A phenylalanine on a helix near the N terminus marked the site on this target, a bacterial transcriptional regulator of the ArsR family. The binder was an antibody Fv, numbered here sequentially along each chain. All structures and binding effects below were predicted by computation, and none is an experimental finding.

Target sequence: MRDLVNVFKALADSMRLRILKMLEKKRMCVCELTAVLKIKQSSVSHHLKILKDAGLVNDVRDGLWIDYELAREKYNDYAPGLLKELNSWLKDDAKIVKDIKMAKKVDRKDICNS

Starting antibody: VH: QVQLVQSGAEVKKPGSSVKVSCKASGGFSILSSISWVRQAPGQGLEWMGWIFPVYGDSNYAQKFQGRVIITADESSNTAYMELNSLKSEDTAVYYCAKQEFALDSESISLFATGFGIWGQGTMVTVSS VL: DIVLTQTPLSLPVSLGDQASISCRSSQSLLDSDGNTYLHWYLQKPGQSPKLLIYKISNRASGVPDRFSGSGSGTDFTLKISRVEAEDLGVYFCSQDDILEWTTFGAGTKLELK

Here is the predicted structure of the unmutated complex.
């Protein structure tokens, strides 16, 4: 019950929906997401925590980096079905298309910690 | 596009139970809920609870907790409201109503809508 | 618990009048997502309620532009610029707390003088 409410509330934010649509395409760290979204890195981290607590994303260690990805394991009964629906959302939206293009171009080695 | 069709009127004795059905012609979406709302004669609207039919989760108004059971059968596209231990003050029209989460592409936001689709109502009369 | 107080409870009008209905909430309806889930319904005699306005000011499909909603925080208003016979009935405001519970105001009856 509370998990259902949390998942839907996590989806009720434009930055979080933009993050989720980018993560459909590749794993990304906070720095990479920040480069595309152009908001404070602390705000991106906050959004990622909300998404993680809702079971929509996982963090994954990749060497020295913490990556984020769409949740692959069932953390709650609600997130998997909504992540499947997410695939059909906003496919032709101009902002989302631009975000995905930018996400493909960013590389952590070029823009983060270097 | 979607219609909610409810079962017919019922006359019940005090202490009995009633189960009202609500069939959604377009089926149920993962993004939608069915609420039950009643209206006593000459009175306002009283929310009783909701169900998310695809998930099976339900929630009840505190007033009805322990007397109401809201269920759904996804295979038949039908939601149900059962009210137990009926009293004369339960005489009312019972509505099912659908709420959805809609995606606004301009703001890139998912938001809850109001009750956009209502059933025709089911009169339940409780009398000796 | 959120209480919605509608005023007036009865609003007699002549056709062509402007009508204004108030809904006041016991606490702010601004949700953490930045939305305010305050809605207006019309129930005509013998009919189910119909959604008129959602999220303060958005007209539902097929609702004439003579209906408008406004307000913020705790104070909300529904206006009808020129009342027509089809507008008579009972108006309800409502609020949602996303996926938890819904509250309705007591209603305002719009009726002919």
């Amino acid at each position: 019950m509370r998990d259902l409410v949390n998942v839907f509330k996590a989806l009720a934010d434009s930055m979080r929906l933009r993050i989720l649509k980018m993560l459909e395409k590749k794993r990304m760290c906070v720095c990479e997401l920040t480069a595309v979204l152009k908001i404070k890195q602390s705000s991106v981290s906050h959004h990622l925590k909300i998404l993680k607590d809702a079971g929509l994303v996982n963090d994954v260690r990749d060497g020295l980096w913490i990556d984020y990805e769409l949740a692959r394991e069932k953390y709650n009964d609600y997130a998997p079905g909504l992540l499947k629906e997410l695939n059909s959302w906003l496919k032709d939206d101009a902002k989302i298309v631009k975000d995905i293009k930018m996400a493909k171009k960013v590389d952590r080695k070029d823009i983060c910690n270097s | 596009q979607v219609q909610l069709v409810q079962s017919g009127a019922e006359v019940k004795k005090p202490g009995s139970s009633v189960k009202v059905s609500c069939k959604a012609s377009g089926g149920f979406s993962i993004l939608s809920s069915i609420s039950w709302v009643r209206q006593a004669p000459g009175q306002g609207l009283e929310w009783m609870g909701w169900i998310f039919p695809v998930y099976g989760d339900s929630n009840y108004a505190q007033k009805f907790q322990g007397r109401v059971i809201i269920t759904a059968d996804e295979s038949s596209n039908t939601a149900y409201m059962e009210l137990n231990s009926l009293k004369s003050e339960d005489t009312a029209v019972y509505y099912c109503a659908k709420q959805e989460f809609a995606l606004d592409s301009e703001s890139i936001s998912l938001f809850a809508t109001g009750f956009g689709i209502w059933g025709q109502g089911t009169m339940v009369t409780v009398s000796s | 618990d959120i209480v919605l107080t509608q005023t007036p409870l009865s609003l007699p009008v002549s056709l062509g009048d402007q009508a204004s209905i108030s809904c006041r909430s016991s606490q702010s309806l601004l949700d953490s997502d930045g939305n305010t889930y305050l809605h207006w319904y019309l129930q005509k005699p013998g009919q189910s309620p119909k959604l008129l306005i959602y999220k303060i000011s958005n007209r539902a499909s097929g609702v004439p532009d003579r209906f408008s909603g406004s307000g913020s925080g705790t104070d909300f208003t529904l206006k009808i610029s020129r009342v027509e016979a089809e507008d008579l009935g009972v108006y309800f405001c409502s609020q949602d707390d996303i996926l938890e519970w819904t509250t309705f105001g007591a209603g305002t009856k719009l009726e002919l003088k």

At the outset, that phenylalanine, target F8, touched heavy-chain L31, F52 and F101 and light-chain L99. Other heavy-chain residues reached target L4, Y78, W89 and L90. Each step was compared with the working design, meaning the best one up to that point.

## Step 1: Heavy-chain F101G

Were the binder to take on heavy-chain F101G, the predicted result would be a loss of binding. In CDR-H3, F101 had packed against target F8, and with glycine there the complex could not be modelled with confidence. Losing the ring and loosening the backbone may both have mattered. The swap was dropped.

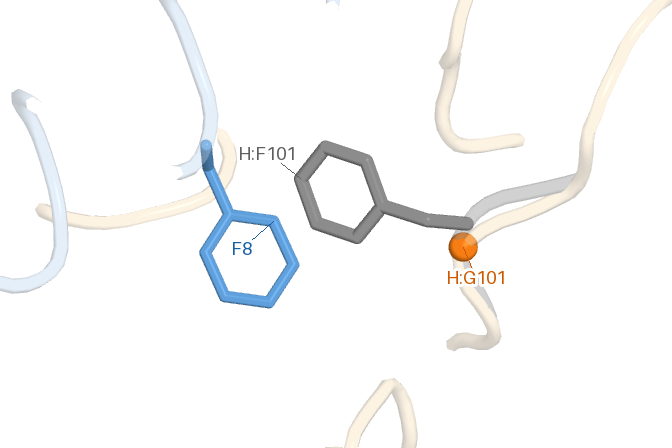
Heavy-chain F101G beside target F8, with the old side chain in gray, the new in orange and the target's residues in blue. Each close-up shows one of several predicted models, with close polar atoms joined by dashes; the text follows the consensus of the predictions, so the two can differ.

## Step 2: Heavy-chain L103F

Heavy-chain L103F was likely a wash for predicted affinity. The CDR-H3 leucine had rested on target W89 and L90; phenylalanine kept W89 but exchanged L90 for L17 and L86. Nearby, heavy-chain L110 gained a backbone hydrogen bond to target L11 while losing W89. Gains and losses apparently balanced, and leucine stayed.

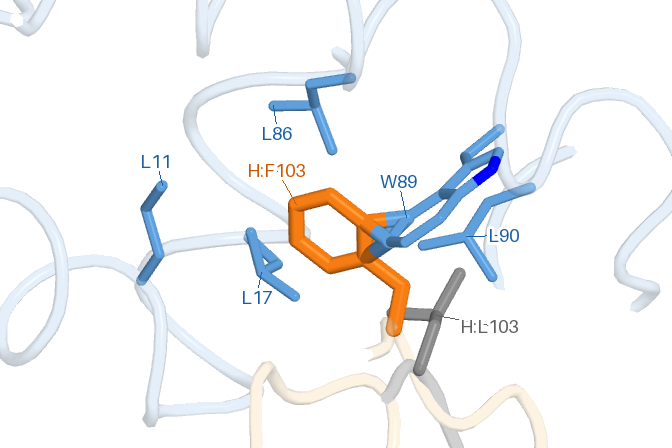
Heavy-chain L103F with target L11, L17, L86, W89 and L90.

## Step 3: Heavy-chain I30P, L31V and N59P

The computed affinity of the variant with heavy-chain I30P, L31V and N59P came out behind that of the working design. In CDR-H1, I30 had covered target G81, L82 and E85, whereas proline reached only E85. V31 retained F8 and W89. In CDR-H2, P59 only grazed target M1, which heavy-chain W50 also let go. Thinner packing was a plausible cause, though no single swap could be blamed. None was kept.

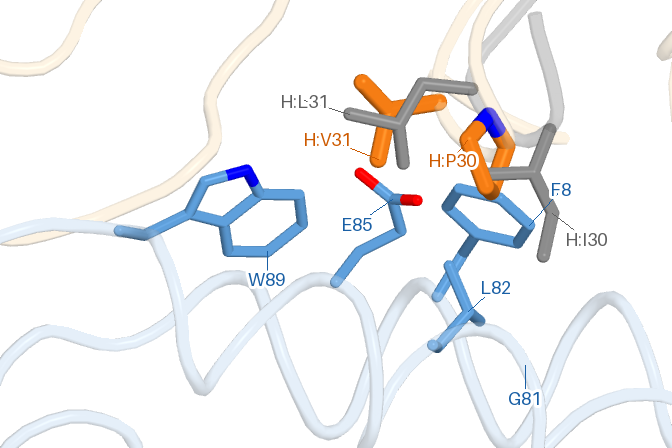
Heavy-chain I30P and L31V with target F8, G81, L82, E85 and W89.

## Step 4: Heavy-chain L103V and light-chain I98W

On a quick pass, heavy-chain L103V with light-chain I98W seemed to help predicted binding greatly. Valine held target W89 and L90 as leucine had. In CDR-L3, isoleucine had touched only target K9, but tryptophan spread over F8, K9 and A12. Heavy-chain Y55 also reached F8, and heavy-chain L110 formed a backbone hydrogen bond with target L11. The broad ring offered an attractive explanation, but neither swap was tested alone. Both entered the working design.

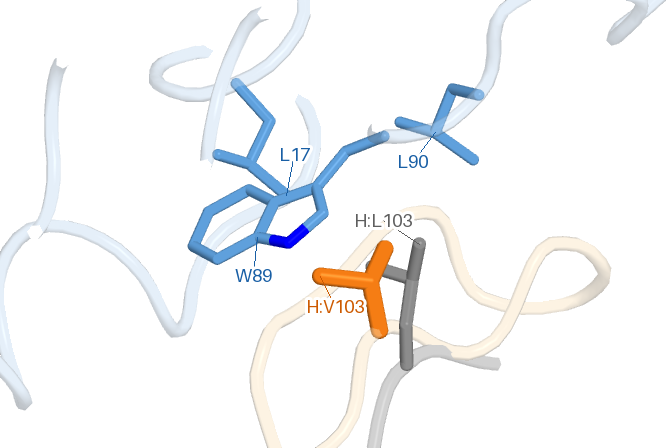
Heavy-chain L103V with target L17, W89 and L90.

## Step 5: Heavy-chain S32Q

Heavy-chain S32Q seemed to enhance modelled affinity. Neither serine nor glutamine at this CDR-H1 position touched the target steadily. Elsewhere, heavy-chain I108 gained a backbone hydrogen bond to target S14, while heavy-chain W50 and N59 lost target L4 and M1, respectively. The effect was presumably indirect, and the swap was carried forward.

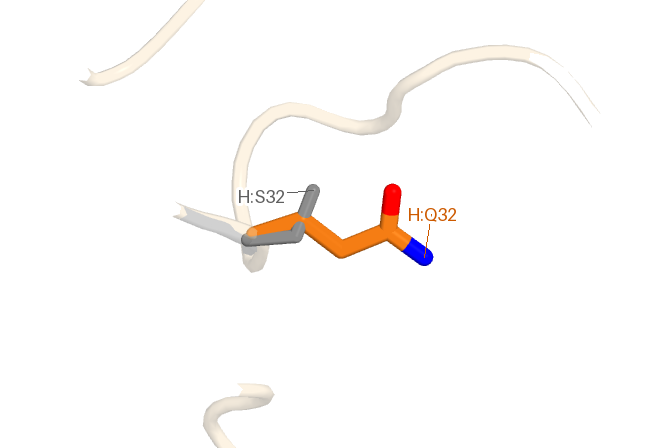
Heavy-chain S32Q, with no target residue near enough to draw.

## Step 6: Heavy-chain Y55F and S109D

Compared with the working design, heavy-chain Y55F with S109D was predicted to reduce affinity sharply. In CDR-H2, phenylalanine preserved the packing on target L4, F8 and Y78 and added L82, but lacked tyrosine's hydrogen bond to the Y78 backbone. In CDR-H3, S109 had bonded to the backbone of target D13; aspartate merely brushed L17. The backbone bonds from heavy-chain I108 and L110 to target S14 and L11 vanished too. A negative charge near D13 may have displaced the loop, although the missing hydroxyl could also have contributed. Both swaps were discarded.

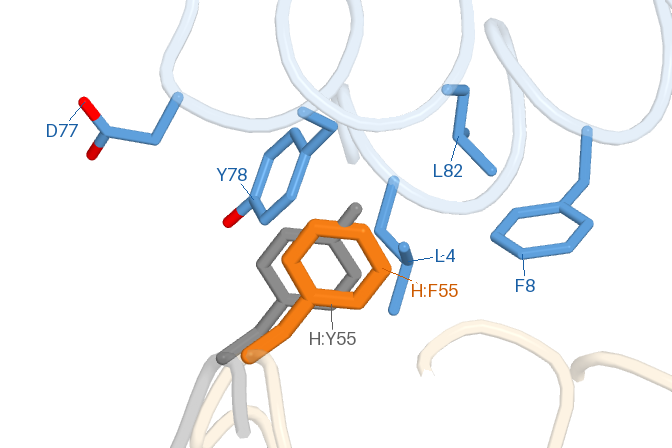
Heavy-chain Y55F with target L4, F8, D77, Y78 and L82.

## Step 7: Heavy-chain V103Y and S109Y

Were the binder to adopt heavy-chain V103Y and S109Y, a large loss of binding would be expected. Y103 added target L17 to W89 and L90. Y109 lay against target A12 and D13, without serine's hydrogen bond. Heavy-chain I108 lost its bond to target S14 and its contact with K95, and heavy-chain L110 left W89. Since phenylalanine had been tolerated at 103 in an earlier design, suspicion fell somewhat more on 109. The pair was set aside.

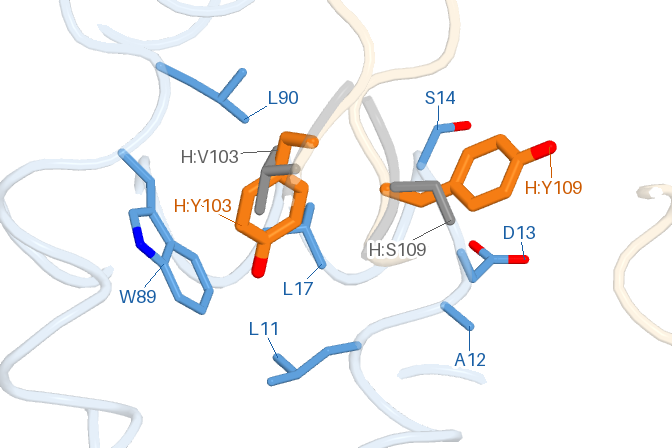
Heavy-chain V103Y and S109Y with target A12, D13, L17, W89 and L90.

## Step 8: Heavy-chain A112P, light-chain D31A and W98F

Heavy-chain A112P with light-chain D31A and W98F was likely an improvement in predicted binding. Position 112 made no steady contact before or after, and alanine at 31 gave up a faint one with target K9. F98 covered target F8, K9 and A12 just as tryptophan had. Heavy-chain Y55 lost F8, but light-chain E100 formed salt bridges with target R2 and K9. These charge pairs may have supplied the gain, which could not be assigned to one swap. All three were retained.

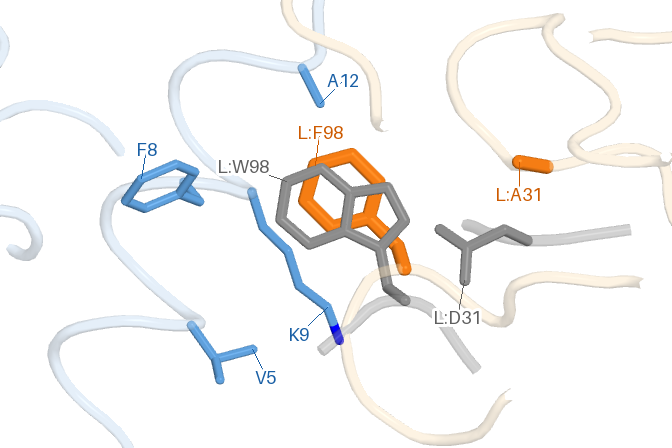
Light-chain W98F and D31A with target V5, F8, K9 and A12.

## Step 9: Heavy-chain Y55E and light-chain L99G

With heavy-chain Y55E and light-chain L99G, computed affinity came out far behind that of the working design. Y55 had packed on target L4 and Y78 and bonded to the Y78 backbone, while L99 had covered V5 and F8. The variant yielded no reliable model of the complex. Putting a charge against one greasy surface and stripping the side chain from another could each have been costly. Neither swap survived.

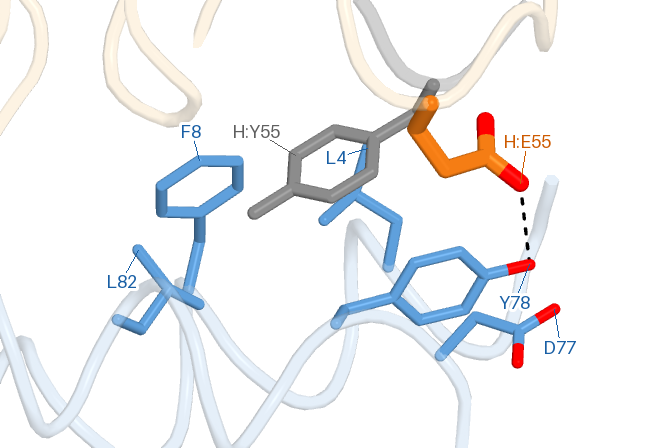
Heavy-chain Y55E with target L4, F8, D77, Y78 and L82.

## Step 10: Heavy-chain V103A

At first look, heavy-chain V103A seemed to hurt predicted binding severely. Valine had packed on target W89 and L90, whereas alanine made no lasting contact. Heavy-chain L31 also lost target E85. This lone swap suggested that position 103 needed enough hydrophobic bulk to reach the patch, as valine, leucine and phenylalanine all did. Valine remained.

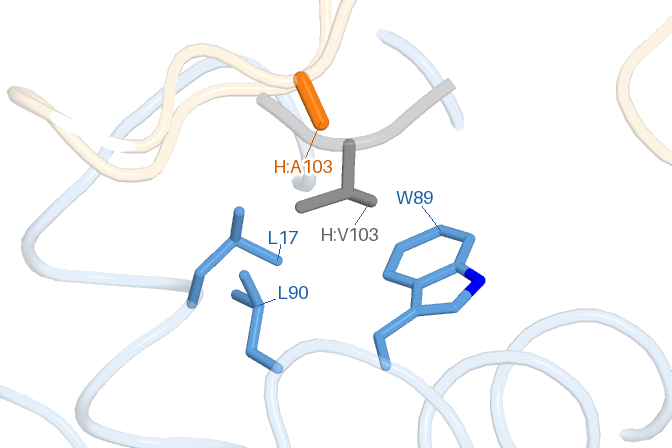
Heavy-chain V103A with target L17, W89 and L90.

## Step 11: Heavy-chain S107T

Heavy-chain S107T seemed to leave modelled affinity intact. Both side chains only skimmed target S14, so the added methyl group in CDR-H3 probably had little to press against. The working design kept serine.

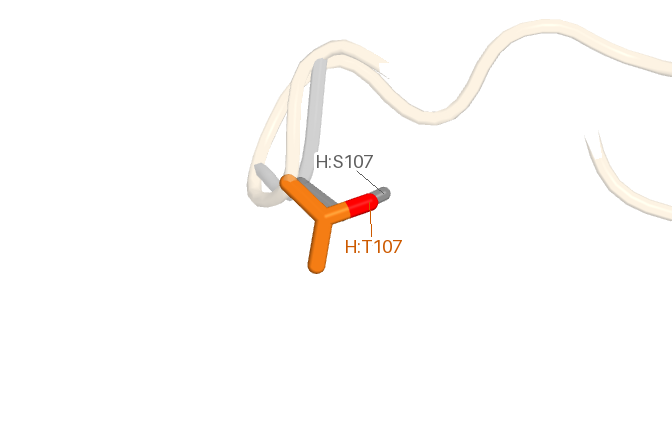
Heavy-chain S107T, with no target residue close enough to show.

## Step 12: Light-chain D33K

Light-chain D33K, set against the working design, was predicted to enhance affinity. The CDR-L1 aspartate had lightly touched target A12, and lysine found no steady partner. However, heavy-chain S105 gained a hydrogen bond to target D93, heavy-chain S109 gained one to the A12 backbone, and light-chain E100 packed against target K9. The contacts did not reveal how the charge reversal brought this about. The swap was adopted.

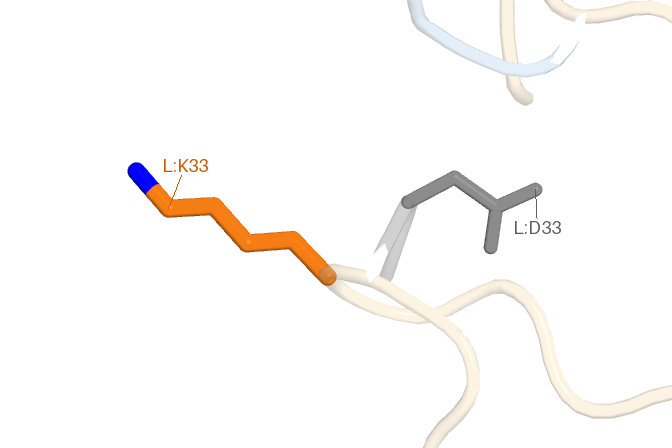
Light-chain D33K, with the old binder laid onto the new pose and no target residue near enough to draw.

## Step 13: Heavy-chain Y55H and light-chain L99V

Were heavy-chain Y55H and light-chain L99V introduced, the model predicted, binding would weaken. Histidine kept target Y78 and bonded to the D77 backbone, but abandoned L4. Valine touched target L4 and V5 instead of V5 and F8. Heavy-chain W50 and D57 also lost target V5 and L4, respectively. The smaller side chains probably covered this hydrophobic helix face less well, and the pair was dropped.

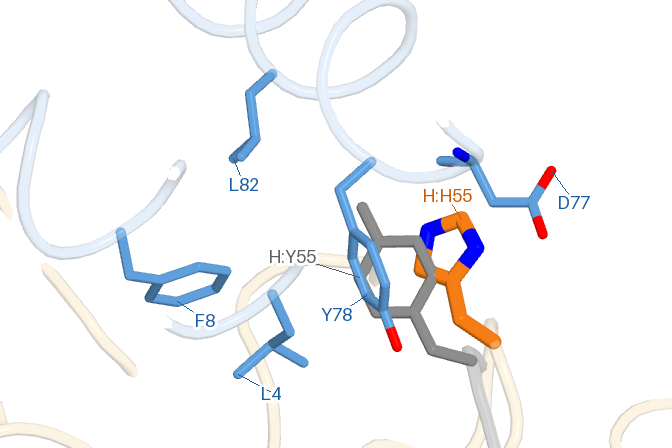
Heavy-chain Y55H with target L4, F8, D77, Y78 and L82.

## Step 14: Heavy-chain D104F

Heavy-chain D104F was likely a setback for computed affinity. Like aspartate, the ring scarcely reached target L90. Heavy-chain I108 picked up target D93 but lost its backbone hydrogen bond to S14, hinting that CDR-H3 had shifted with no useful packing in return. Aspartate stayed.

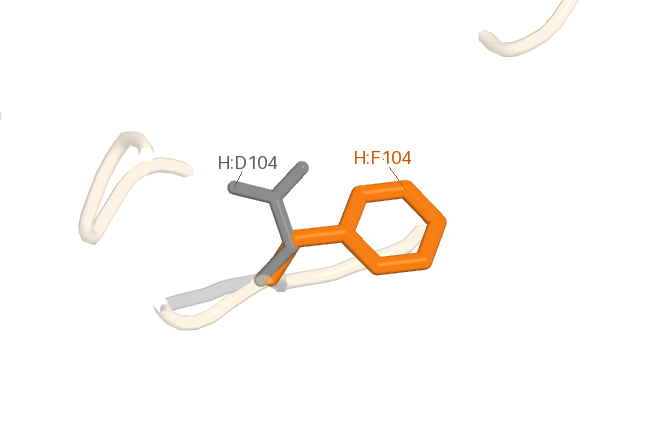
Heavy-chain D104F, with no target residue within drawing range.

## Step 15: Heavy-chain L31G and Y55F, light-chain E100K

The predicted affinity of the variant carrying heavy-chain L31G and Y55F with light-chain E100K came out far behind. Glycine surrendered leucine's contacts with target F8, E85 and W89. F55 kept target L4 and Y78 and added L82. At 100, salt bridges to target R2 and K9 gave way to a positive charge close to K9. Lost packing and repulsion were both credible causes, though their shares were unknown. All three swaps were rejected.

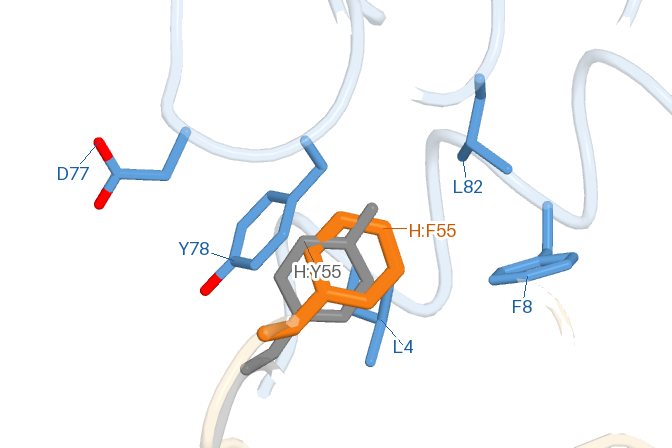
Heavy-chain Y55F with target L4, F8, D77, Y78 and L82.

## Step 16: Heavy-chain D57T

On a quick reading, heavy-chain D57T seemed neutral for predicted binding. In CDR-H2, threonine preserved aspartate's packing on target M1, L4 and Y78 and its hydrogen bond to Y78, losing only the bond to the M1 backbone. That bond and the charge therefore appeared dispensable. The working design was left unchanged.

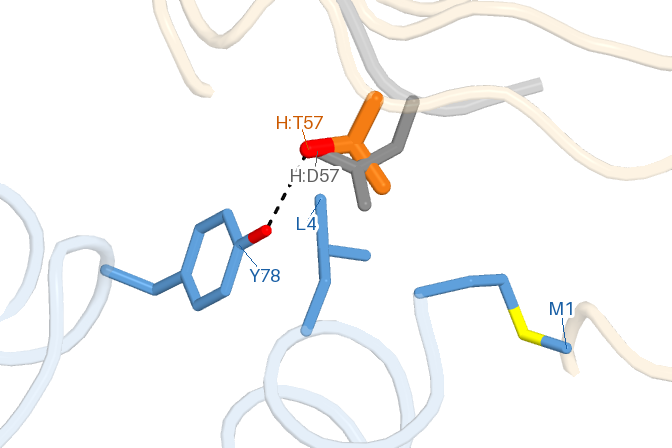
Heavy-chain D57T with target M1, L4 and Y78.

## What the target favored

The best design overall was the one reached in step 12, carrying heavy-chain S32Q, L103V and A112P and light-chain D31A, D33K and I98F. Its interface was modelled confidently, and it was predicted to bind far better than the starting antibody.

Final antibody: VH: QVQLVQSGAEVKKPGSSVKVSCKASGGFSILQSISWVRQAPGQGLEWMGWIFPVYGDSNYAQKFQGRVIITADESSNTAYMELNSLKSEDTAVYYCAKQEFAVDSESISLFPTGFGIWGQGTMVTVSS VL: DIVLTQTPLSLPVSLGDQASISCRSSQSLLASKGNTYLHWYLQKPGQSPKLLIYKISNRASGVPDRFSGSGSGTDFTLKISRVEAEDLGVYFCSQDDFLEWTTFGAGTKLELK

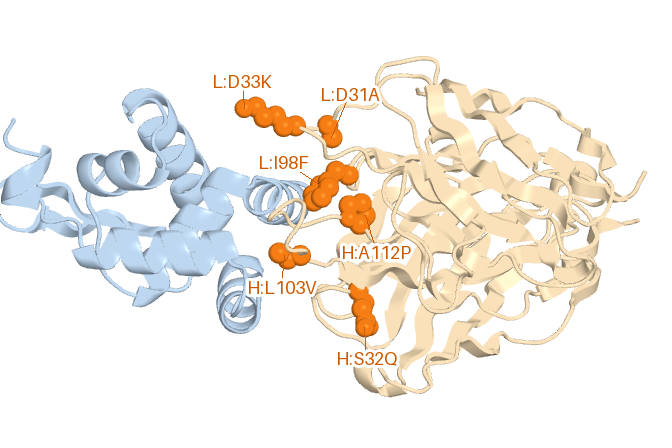
The whole final complex, with the target in pale blue, the binder in pale orange and side chains that differ from the start as orange spheres.

The predictions favored hydrophobic cover around target F8, supplied by heavy-chain L31, F52, F101 and L110 and by light-chain L99 and an aromatic residue at light-chain 98. Target W89 and L90 called for a nonpolar side chain larger than alanine at heavy-chain 103. Against target L4 and Y78, the favored designs kept tyrosine at heavy-chain 55, although its replacements were never tested alone, and either aspartate or threonine served at 57.

Among polar contacts, the predictions favored serine at heavy-chain 109, a CDR-H3 backbone free to hydrogen-bond with target L11 and S14, and glutamate at light-chain 100 facing target R2 and K9. Heavy-chain Q32 and light-chain K33 helped without steady contacts of their own. The changes to avoid were glycine or alanine at the main packing positions and phenylalanine at heavy-chain 104. On the less certain evidence of combined swaps, the predictions also disfavored bulk or negative charge at heavy-chain 109 and positive charge beside target K9.